Designing an antibody against a high-potential iron-sulfur protein

The site on this high-potential iron-sulfur protein from a Vulcanimicrobiota bacterium posed a mixed chemical problem. It consisted mostly of loops, where hydrophobic side chains lay among arginines and backbone groups able to form hydrogen bonds. A binder had to cover the former without leaving the latter buried and unpaired.

Target sequence: MASFGGMVTRRSGAQSKATQASMRYQNTPNGSMHCALCRFFIPAHDANSNGSCQIVEGSISPNGYCIAFAAKSE

Starting antibody Fv: VH: DVKLVESGGGLVKPGGSLKLSCAASGFTFSDYSMSWVRQTPEKRLEWVAIIFFDGGTTYYSDSVKGRFTISRDNAKNTLYLQMSSLKSEDTAMYYCTRNKRPQSAIQVLPYWGQGTSVTVSS VL: DIQMTQSPASLSASVGETVTITCRASGNINNLLAWYQQKQGKSPQLLVYNAKKLADGVPSRFSGSGSGTQYSLKINSLQPEDFGSYYCQHELLYPATFGGGTKLEIK

Modelled complex:
Amino acid sequence: MASFGGMVTRRSGAQSKATQASMRYQNTPNGSMHCALCRFFIPAHDANSNGSCQIVEGSISPNGYCIAFAAKSE
Amino acid sequence: DVKLVESGGGLVKPGGSLKLSCAASGFTFSDYSMSWVRQTPEKRLEWVAIIFFDGGTTYYSDSVKGRFTISRDNAKNTLYLQMSSLKSEDTAMYYCTRNKRPQSAIQVLPYWGQGTSVTVSS
Amino acid sequence: DIQMTQSPASLSASVGETVTITCRASGNINNLLAWYQQKQGKSPQLLVYNAKKLADGVPSRFSGSGSGTQYSLKINSLQPEDFGSYYCQHELLYPATFGGGTKLEIK
Repeated sequence: MASFGGMVTRRSGAQSKATQASMRYQNTPNGSMHCALCRFFIPAHDANSNGSCQIVEGSISPNGYCIAFAAKSE
Repeated sequence: DVKLVESGGGLVKPGGSLKLSCAASGFTFSDYSMSWVRQTPEKRLEWVAIIFFDGGTTYYSDSVKGRFTISRDNAKNTLYLQMSSLKSEDTAMYYCTRNKRPQSAIQVLPYWGQGTSVTVSS
Repeated sequence: DIQMTQSPASLSASVGETVTITCRASGNINNLLAWYQQKQGKSPQLLVYNAKKLADGVPSRFSGSGSGTQYSLKINSLQPEDFGSYYCQHELLYPATFGGGTKLEIK
């Protein structure tokens, strides 16, 4: 099983997510880049609430950012 | 101009060890994640390992995990690959590569070195 | 793990023909796909990234397309310098993988 950031509890299949630390997740934007504009972000029902990410595990702020950021328009 | 120059390849017997180096210049080394990619004699490209720009995260292919260690010295602008317990399947041209975007995990690889050849043979 | 299946493994074509090479991912890769060209004796060179964006200096006869799990590289009006090998690559860590390659030979 492939390890992401030292977590070794998951198969290394297509659904394994990286830890927030390993992708340098932060709850604030990096310039104009933030999770609400990212193709990987999965919003909650309430757009201002934390959602999730296809790449990074855990609770994800729509105003957050990580180094896996990829804009929806790219 | 971005330059990546690999060295340290050679002929080694199975079970042996080698340490590859990649000297980088022409960019701020500490801003970029770096990878090793190898090309087998059958011309297949195989990703080997990545180390993030700050040195804090590494990932390895399953075929080398536990045997190879990627590292970097940002003060010396140098990327390394320590290879141990070498097998004939590790025979390949080893390329040093740099990501396109600074401080990003996305692996778009516009810069490759010339490669250094590793042959593992009895 | 995302596996990349590239086809065909080899292809013969004449100068002036249009060819298409395909790459299938075992799961959705959200347009994070790159294409590389490798000429004999040289290192790979980036052609296309983010599925459709041409790298700097790449002629417009190259184009990338696709989404989800299926992607293609099209080369219009082949030139002598286009013969060589082509590889697709998934751009994100899970683990990063290359397709098996396509050797494009002159007919």

The structures and effects on binding described here were computed, so they are plausible estimates and not measurements. H: and L: mark the antibody's heavy and light chains, each numbered sequentially; unprefixed residues belong to the target. Each mutant was built on and compared with the template, the best design up to that point.

1. H:F52G + H:R101G ranked far lower than the starting design. H:Phe52 in CDR-H2 had packed against Met23 and Ile67, and H:Arg101 in CDR-H3 had hydrogen-bonded to the Phe69 backbone. The mutant gave no reliable pose. Glycine could replace neither side chain's contacts, but this pair alone did not show which loss mattered.

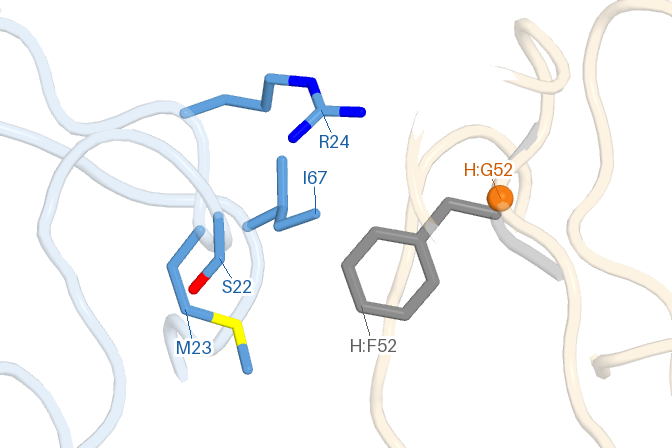
H:F52G laid onto the earlier pose, with the old side chain gray, the new residue orange, and target Ser22, Met23, Arg24 and Ile67 blue. Only one of the repeated predictions is pictured each time, with dashes for its possible hydrogen bonds; only those that persist from model to model count as bonds in the text.

2. H:F53Y + L:L32A was computed to be favorable and became the template. H:Phe53 had rested on Ile67, whereas tyrosine only grazed Ile67 and Arg24. In CDR-L1, alanine kept the leucine's contact with Phe40. New hydrogen bonds joined L:Asn28 to Gln54, L:Asn30 to the Arg39 backbone, and L:Asp1 to Ala14. The smaller side chain may have let CDR-L1 settle closer, although neither mutation was tested alone.

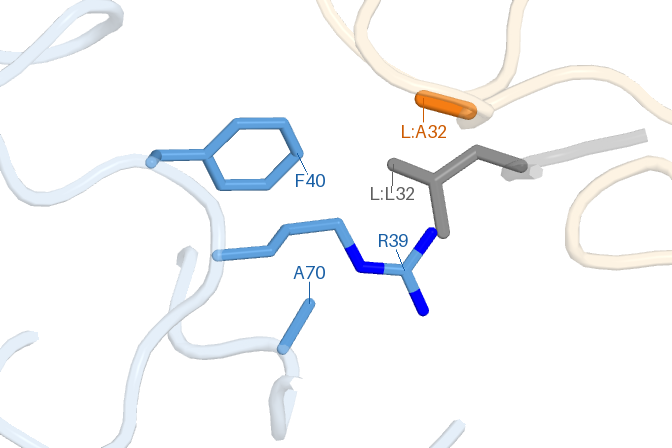
L:L32A with Arg39, Phe40 and Ala70.

3. L:L93R left the ranking essentially unchanged and was not kept. This CDR-L3 position traded leucine's packing on Ile55 for contact with Gln15 and a hydrogen bond to the Gln54 backbone. Elsewhere, H:Arg101 gained a salt bridge with Glu74, while L:Asp1 and L:Asn30 each lost a hydrogen bond. Gains and losses apparently balanced.

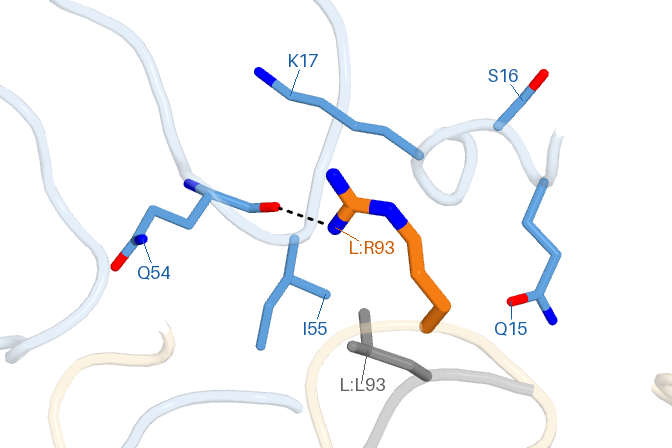
L:L93R with Gln15, Gln54 and Ile55.

4. L:N30D was predicted to impair binding. L:Asn30 had packed against Arg39 and Phe40 and hydrogen-bonded with Arg39 and Gln54. Aspartate kept Phe40 and Gln54 but lost Arg39, and L:Asn28 also let go of Gln54. A carboxylate cannot donate a hydrogen bond to a backbone carbonyl as an amide can, which probably mattered here.

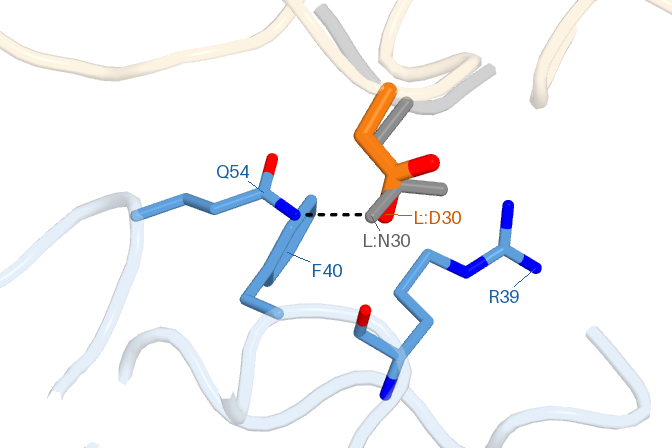
L:N30D with Arg39, Phe40 and Gln54.

5. L:N30E also ranked worse. Glutamate retained the Phe40 packing and the bond from its own backbone to Arg39, but lost those to Gln54 and the Arg39 backbone. Neither acid formed a salt bridge with that arginine, suggesting that a hydrogen-bond donor was more useful here than an opposite charge.

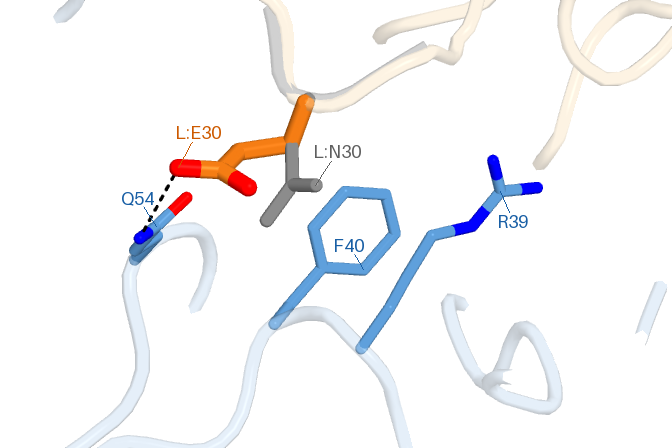
L:N30E beside Arg39, Phe40 and Gln54.

6. For H:S104G + L:L93A, the predicted effect was negative. H:Ser104 in CDR-H3 had hydrogen-bonded to the Ile67 backbone, which glycine, lacking a hydroxyl, did not do. Alanine gave up the leucine's packing on Ile55 and only brushed Gln15. Either loss could have been responsible.

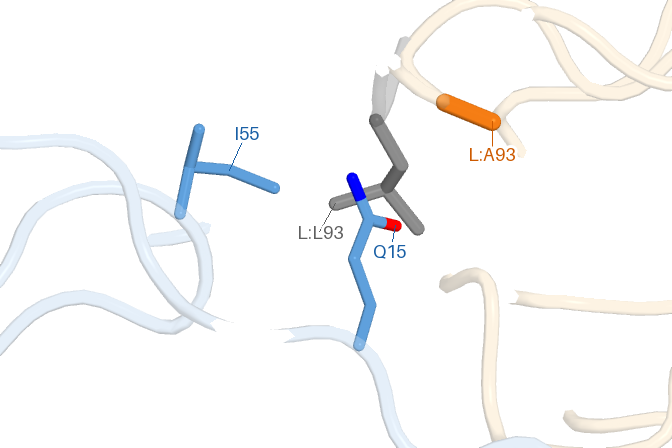
L:L93A with Gln15 and Ile55.

7. L:L92K + L:L93K was computed to be strongly unfavorable. Both leucines had touched Ile55, and L:Leu92 had also covered Phe40. The mutant could not be placed with confidence. Since arginine was tolerated at L:93, a charge on the hydrophobic patch under L:92, or two adjacent charges, seemed the likelier cause.

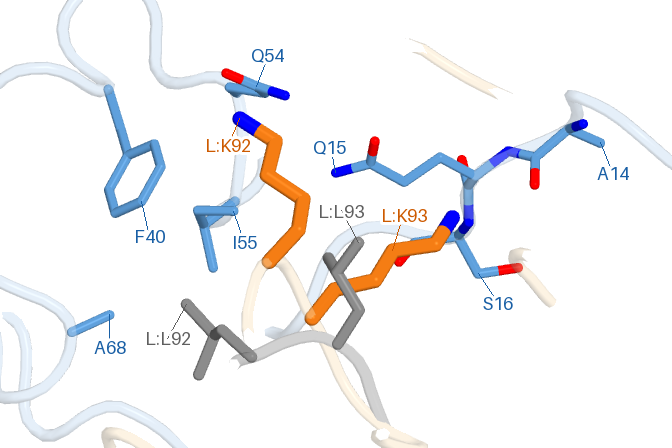
L:L92K + L:L93K laid onto the earlier pose, near Gln15, Phe40, Ile55 and Ala68.

8. H:Y59F + L:P95L ranked much lower. H:Tyr59 in CDR-H2 had hydrogen-bonded to Ser22, while L:Pro95 had no steady target contact. No dependable pose emerged. Phenylalanine lacked the hydroxyl, and removing proline may have reshaped CDR-L3; the two effects could not be separated.

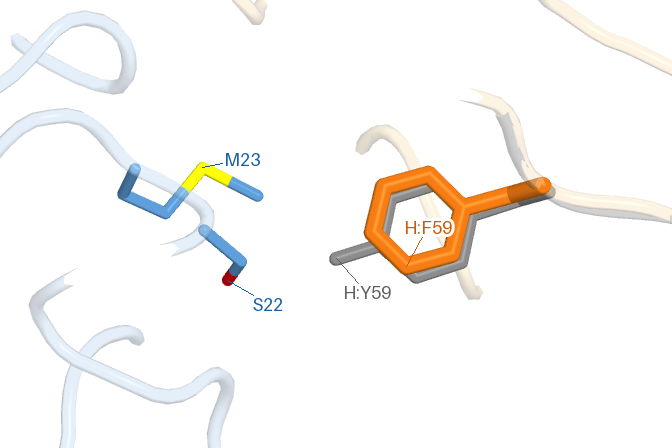
H:Y59F laid onto the earlier pose, with Ser22 and Met23.

9. H:T57W ranked worse. The CDR-H2 threonine had hydrogen-bonded to Arg24. Tryptophan instead bonded to the Ser16 backbone and lay against Lys17 and Ile55 in a shifted pose, which cost the hydrogen bond between H:Tyr59 and Ser22, among others. The large ring presumably did not fit the original arrangement.

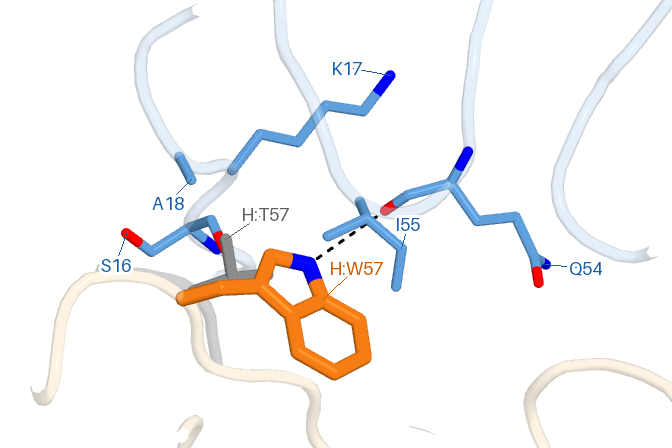
H:T57W with Ser16, Lys17 and Ile55, the old binder laid onto the new pose.

10. L:L93P was predicted to improve binding and was carried forward. Proline packed on Ile55 as leucine had, while L:Leu92 gained contact with Ala68 and H:Ile106 with Ala70. Its ring restricts the backbone and may have held CDR-L3 in a shape that helped other residues pack.

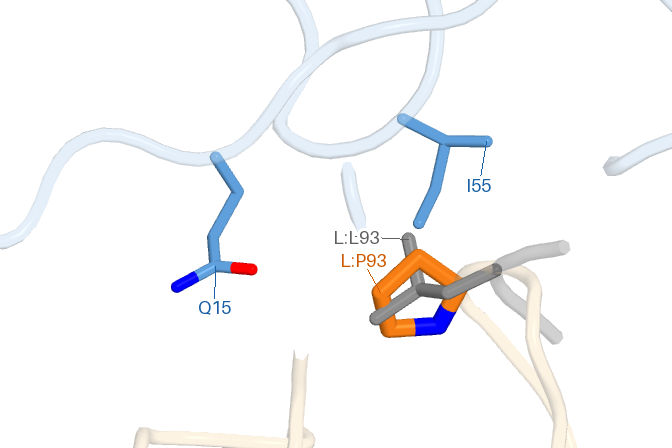
L:L93P with Gln15 and Ile55.

11. H:K100R + H:R101L ranked about level with the template, which stayed. Neither lysine nor arginine at H:100 held a steady target contact. Leucine at H:101 lost the hydrogen bond to the Phe69 backbone and added nothing, hinting that this bond contributed little.

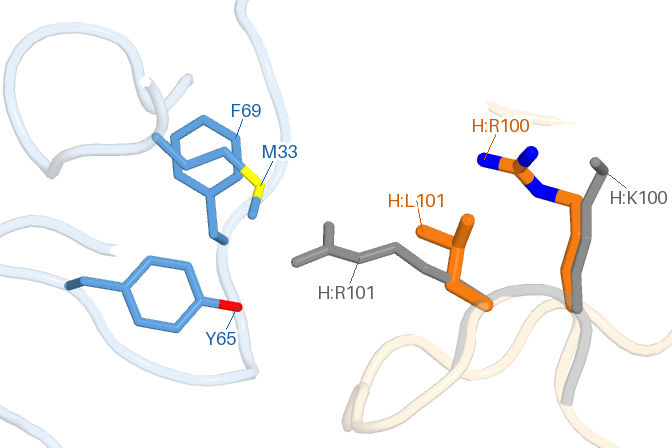
H:K100R + H:R101L with Met33, Tyr65 and Phe69.

12. H:Q107G ranked higher and became the template. Neither glutamine nor glycine at this CDR-H3 position engaged the target steadily. H:Thr57 gained a hydrogen bond to the Ser22 backbone, and L:Tyr94 lost contact with Met23. These distant changes did not clearly explain the result; glycine may have eased the loop's conformation.

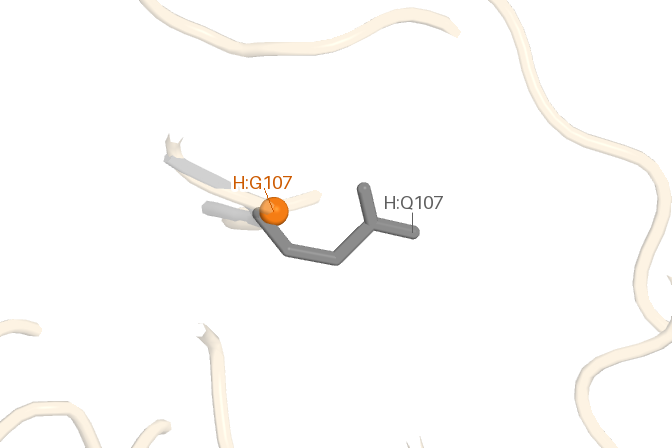
H:Q107G, with no target residue close enough to be drawn.

13. The predicted effect of H:F52R was strongly negative. The phenylalanine had covered Met23 and Ile67, and with arginine no credible pose was found. A positive charge was probably ill suited to that hydrophobic surface, especially near Arg24.

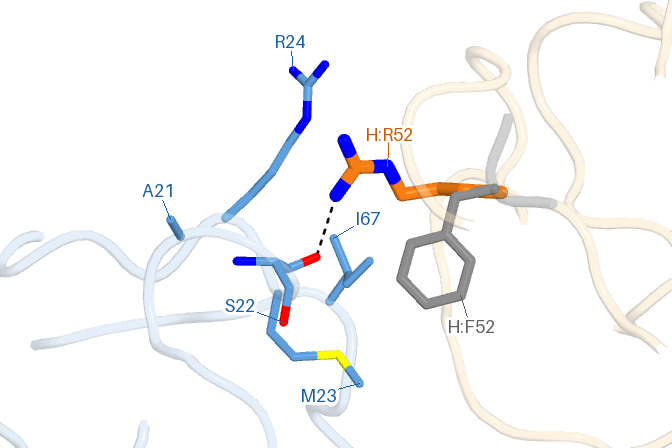
H:F52R laid onto the earlier pose, with Met23, Arg24 and Ile67.

14. H:R101L alone made no appreciable difference and was not adopted. The hydrogen bond to the Phe69 backbone again disappeared without replacement. This pointed to the loss of H:Phe52 as the likelier problem in the first mutant, although glycine at H:101 was never tested separately.

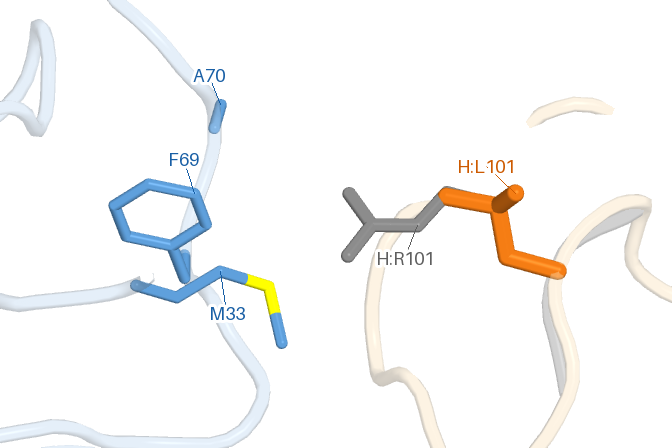
H:R101L with Met33, Phe69 and Ala70.

15. H:Y53W + H:G56E ranked far worse. Tyrosine had by now settled on Ile67; tryptophan kept that contact and added Arg24. Glutamate, like the glycine, only skimmed Arg24 and formed no salt bridge. H:Phe52 lost Met23, H:Thr57 lost its bond to Ser22, and L:Leu92 lost Phe40. The added bulk or the loss of glycine may have distorted CDR-H2.

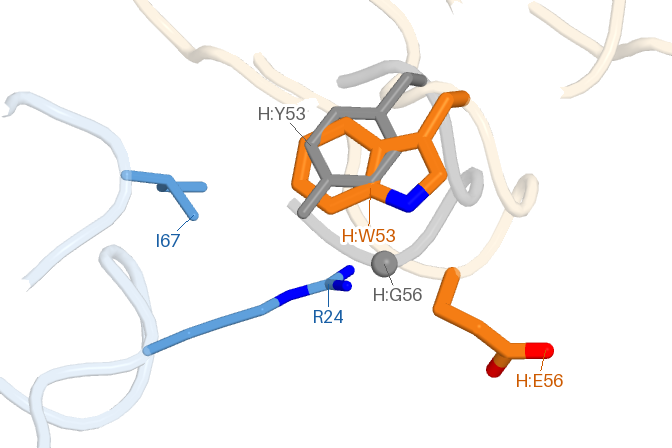
H:Y53W + H:G56E with Arg24 and Ile67.

16. H:K100R + L:A96S was computed to be roughly neutral, leaving the template in place. Lysine had made no steady contact, and arginine reached Glu74 only faintly. Neither alanine nor serine at L:96 engaged the target, consistent with both positions being peripheral.

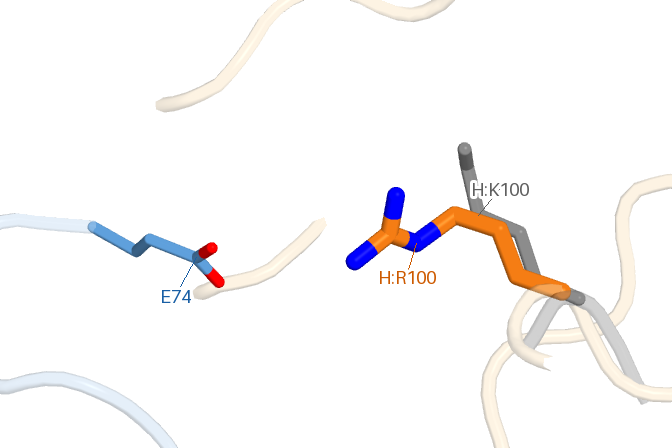
H:K100R with Glu74.

The best design carried H:F53Y + H:Q107G + L:L32A + L:L93P. It ranked far higher than the start, and its interface was predicted with moderate confidence.

Final sequence: VH: DVKLVESGGGLVKPGGSLKLSCAASGFTFSDYSMSWVRQTPEKRLEWVAIIFYDGGTTYYSDSVKGRFTISRDNAKNTLYLQMSSLKSEDTAMYYCTRNKRPQSAIGVLPYWGQGTSVTVSS VL: DIQMTQSPASLSASVGETVTITCRASGNINNALAWYQQKQGKSPQLLVYNAKKLADGVPSRFSGSGSGTQYSLKINSLQPEDFGSYYCQHELPYPATFGGGTKLEIK

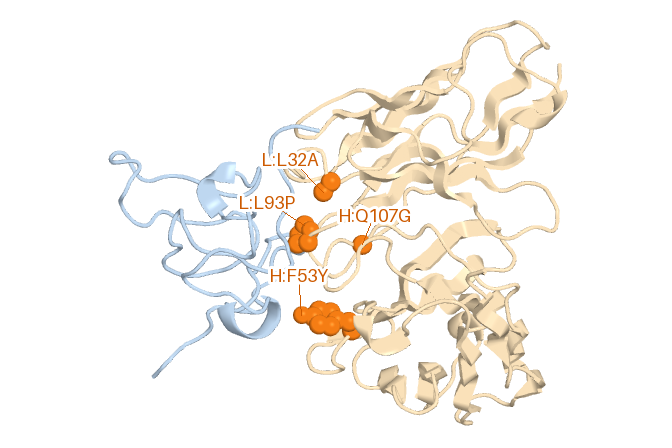
The final complex, with the target pale blue, the binder pale orange, and side chains differing from the start as orange spheres.

For this target, the predictions favored hydrophobic cover over two patches. Aromatic H:Phe52 and small H:Ala105 lay on Met23 and Ile67, flanked by H:Tyr53 and H:Tyr59, while aliphatic L:Leu92 and H:Ile106 covered Phe40, Ala68 and Ala70 between them. Compact polar side chains supplied the rest: H:Asp54 and H:Thr57 at Arg24, H:Ser104 at the Ile67 backbone, and the neutral amide of L:Asn30 at Arg39 and Gln54. Proline at L:93 and glycine at H:107 were preferred, possibly for loop shape, whereas H:100 and H:101 tolerated the changes tried in mutants 11, 14 and 16. The predictions argued against charges over the hydrophobic patches, acids at L:30, and extra bulk in CDR-H2.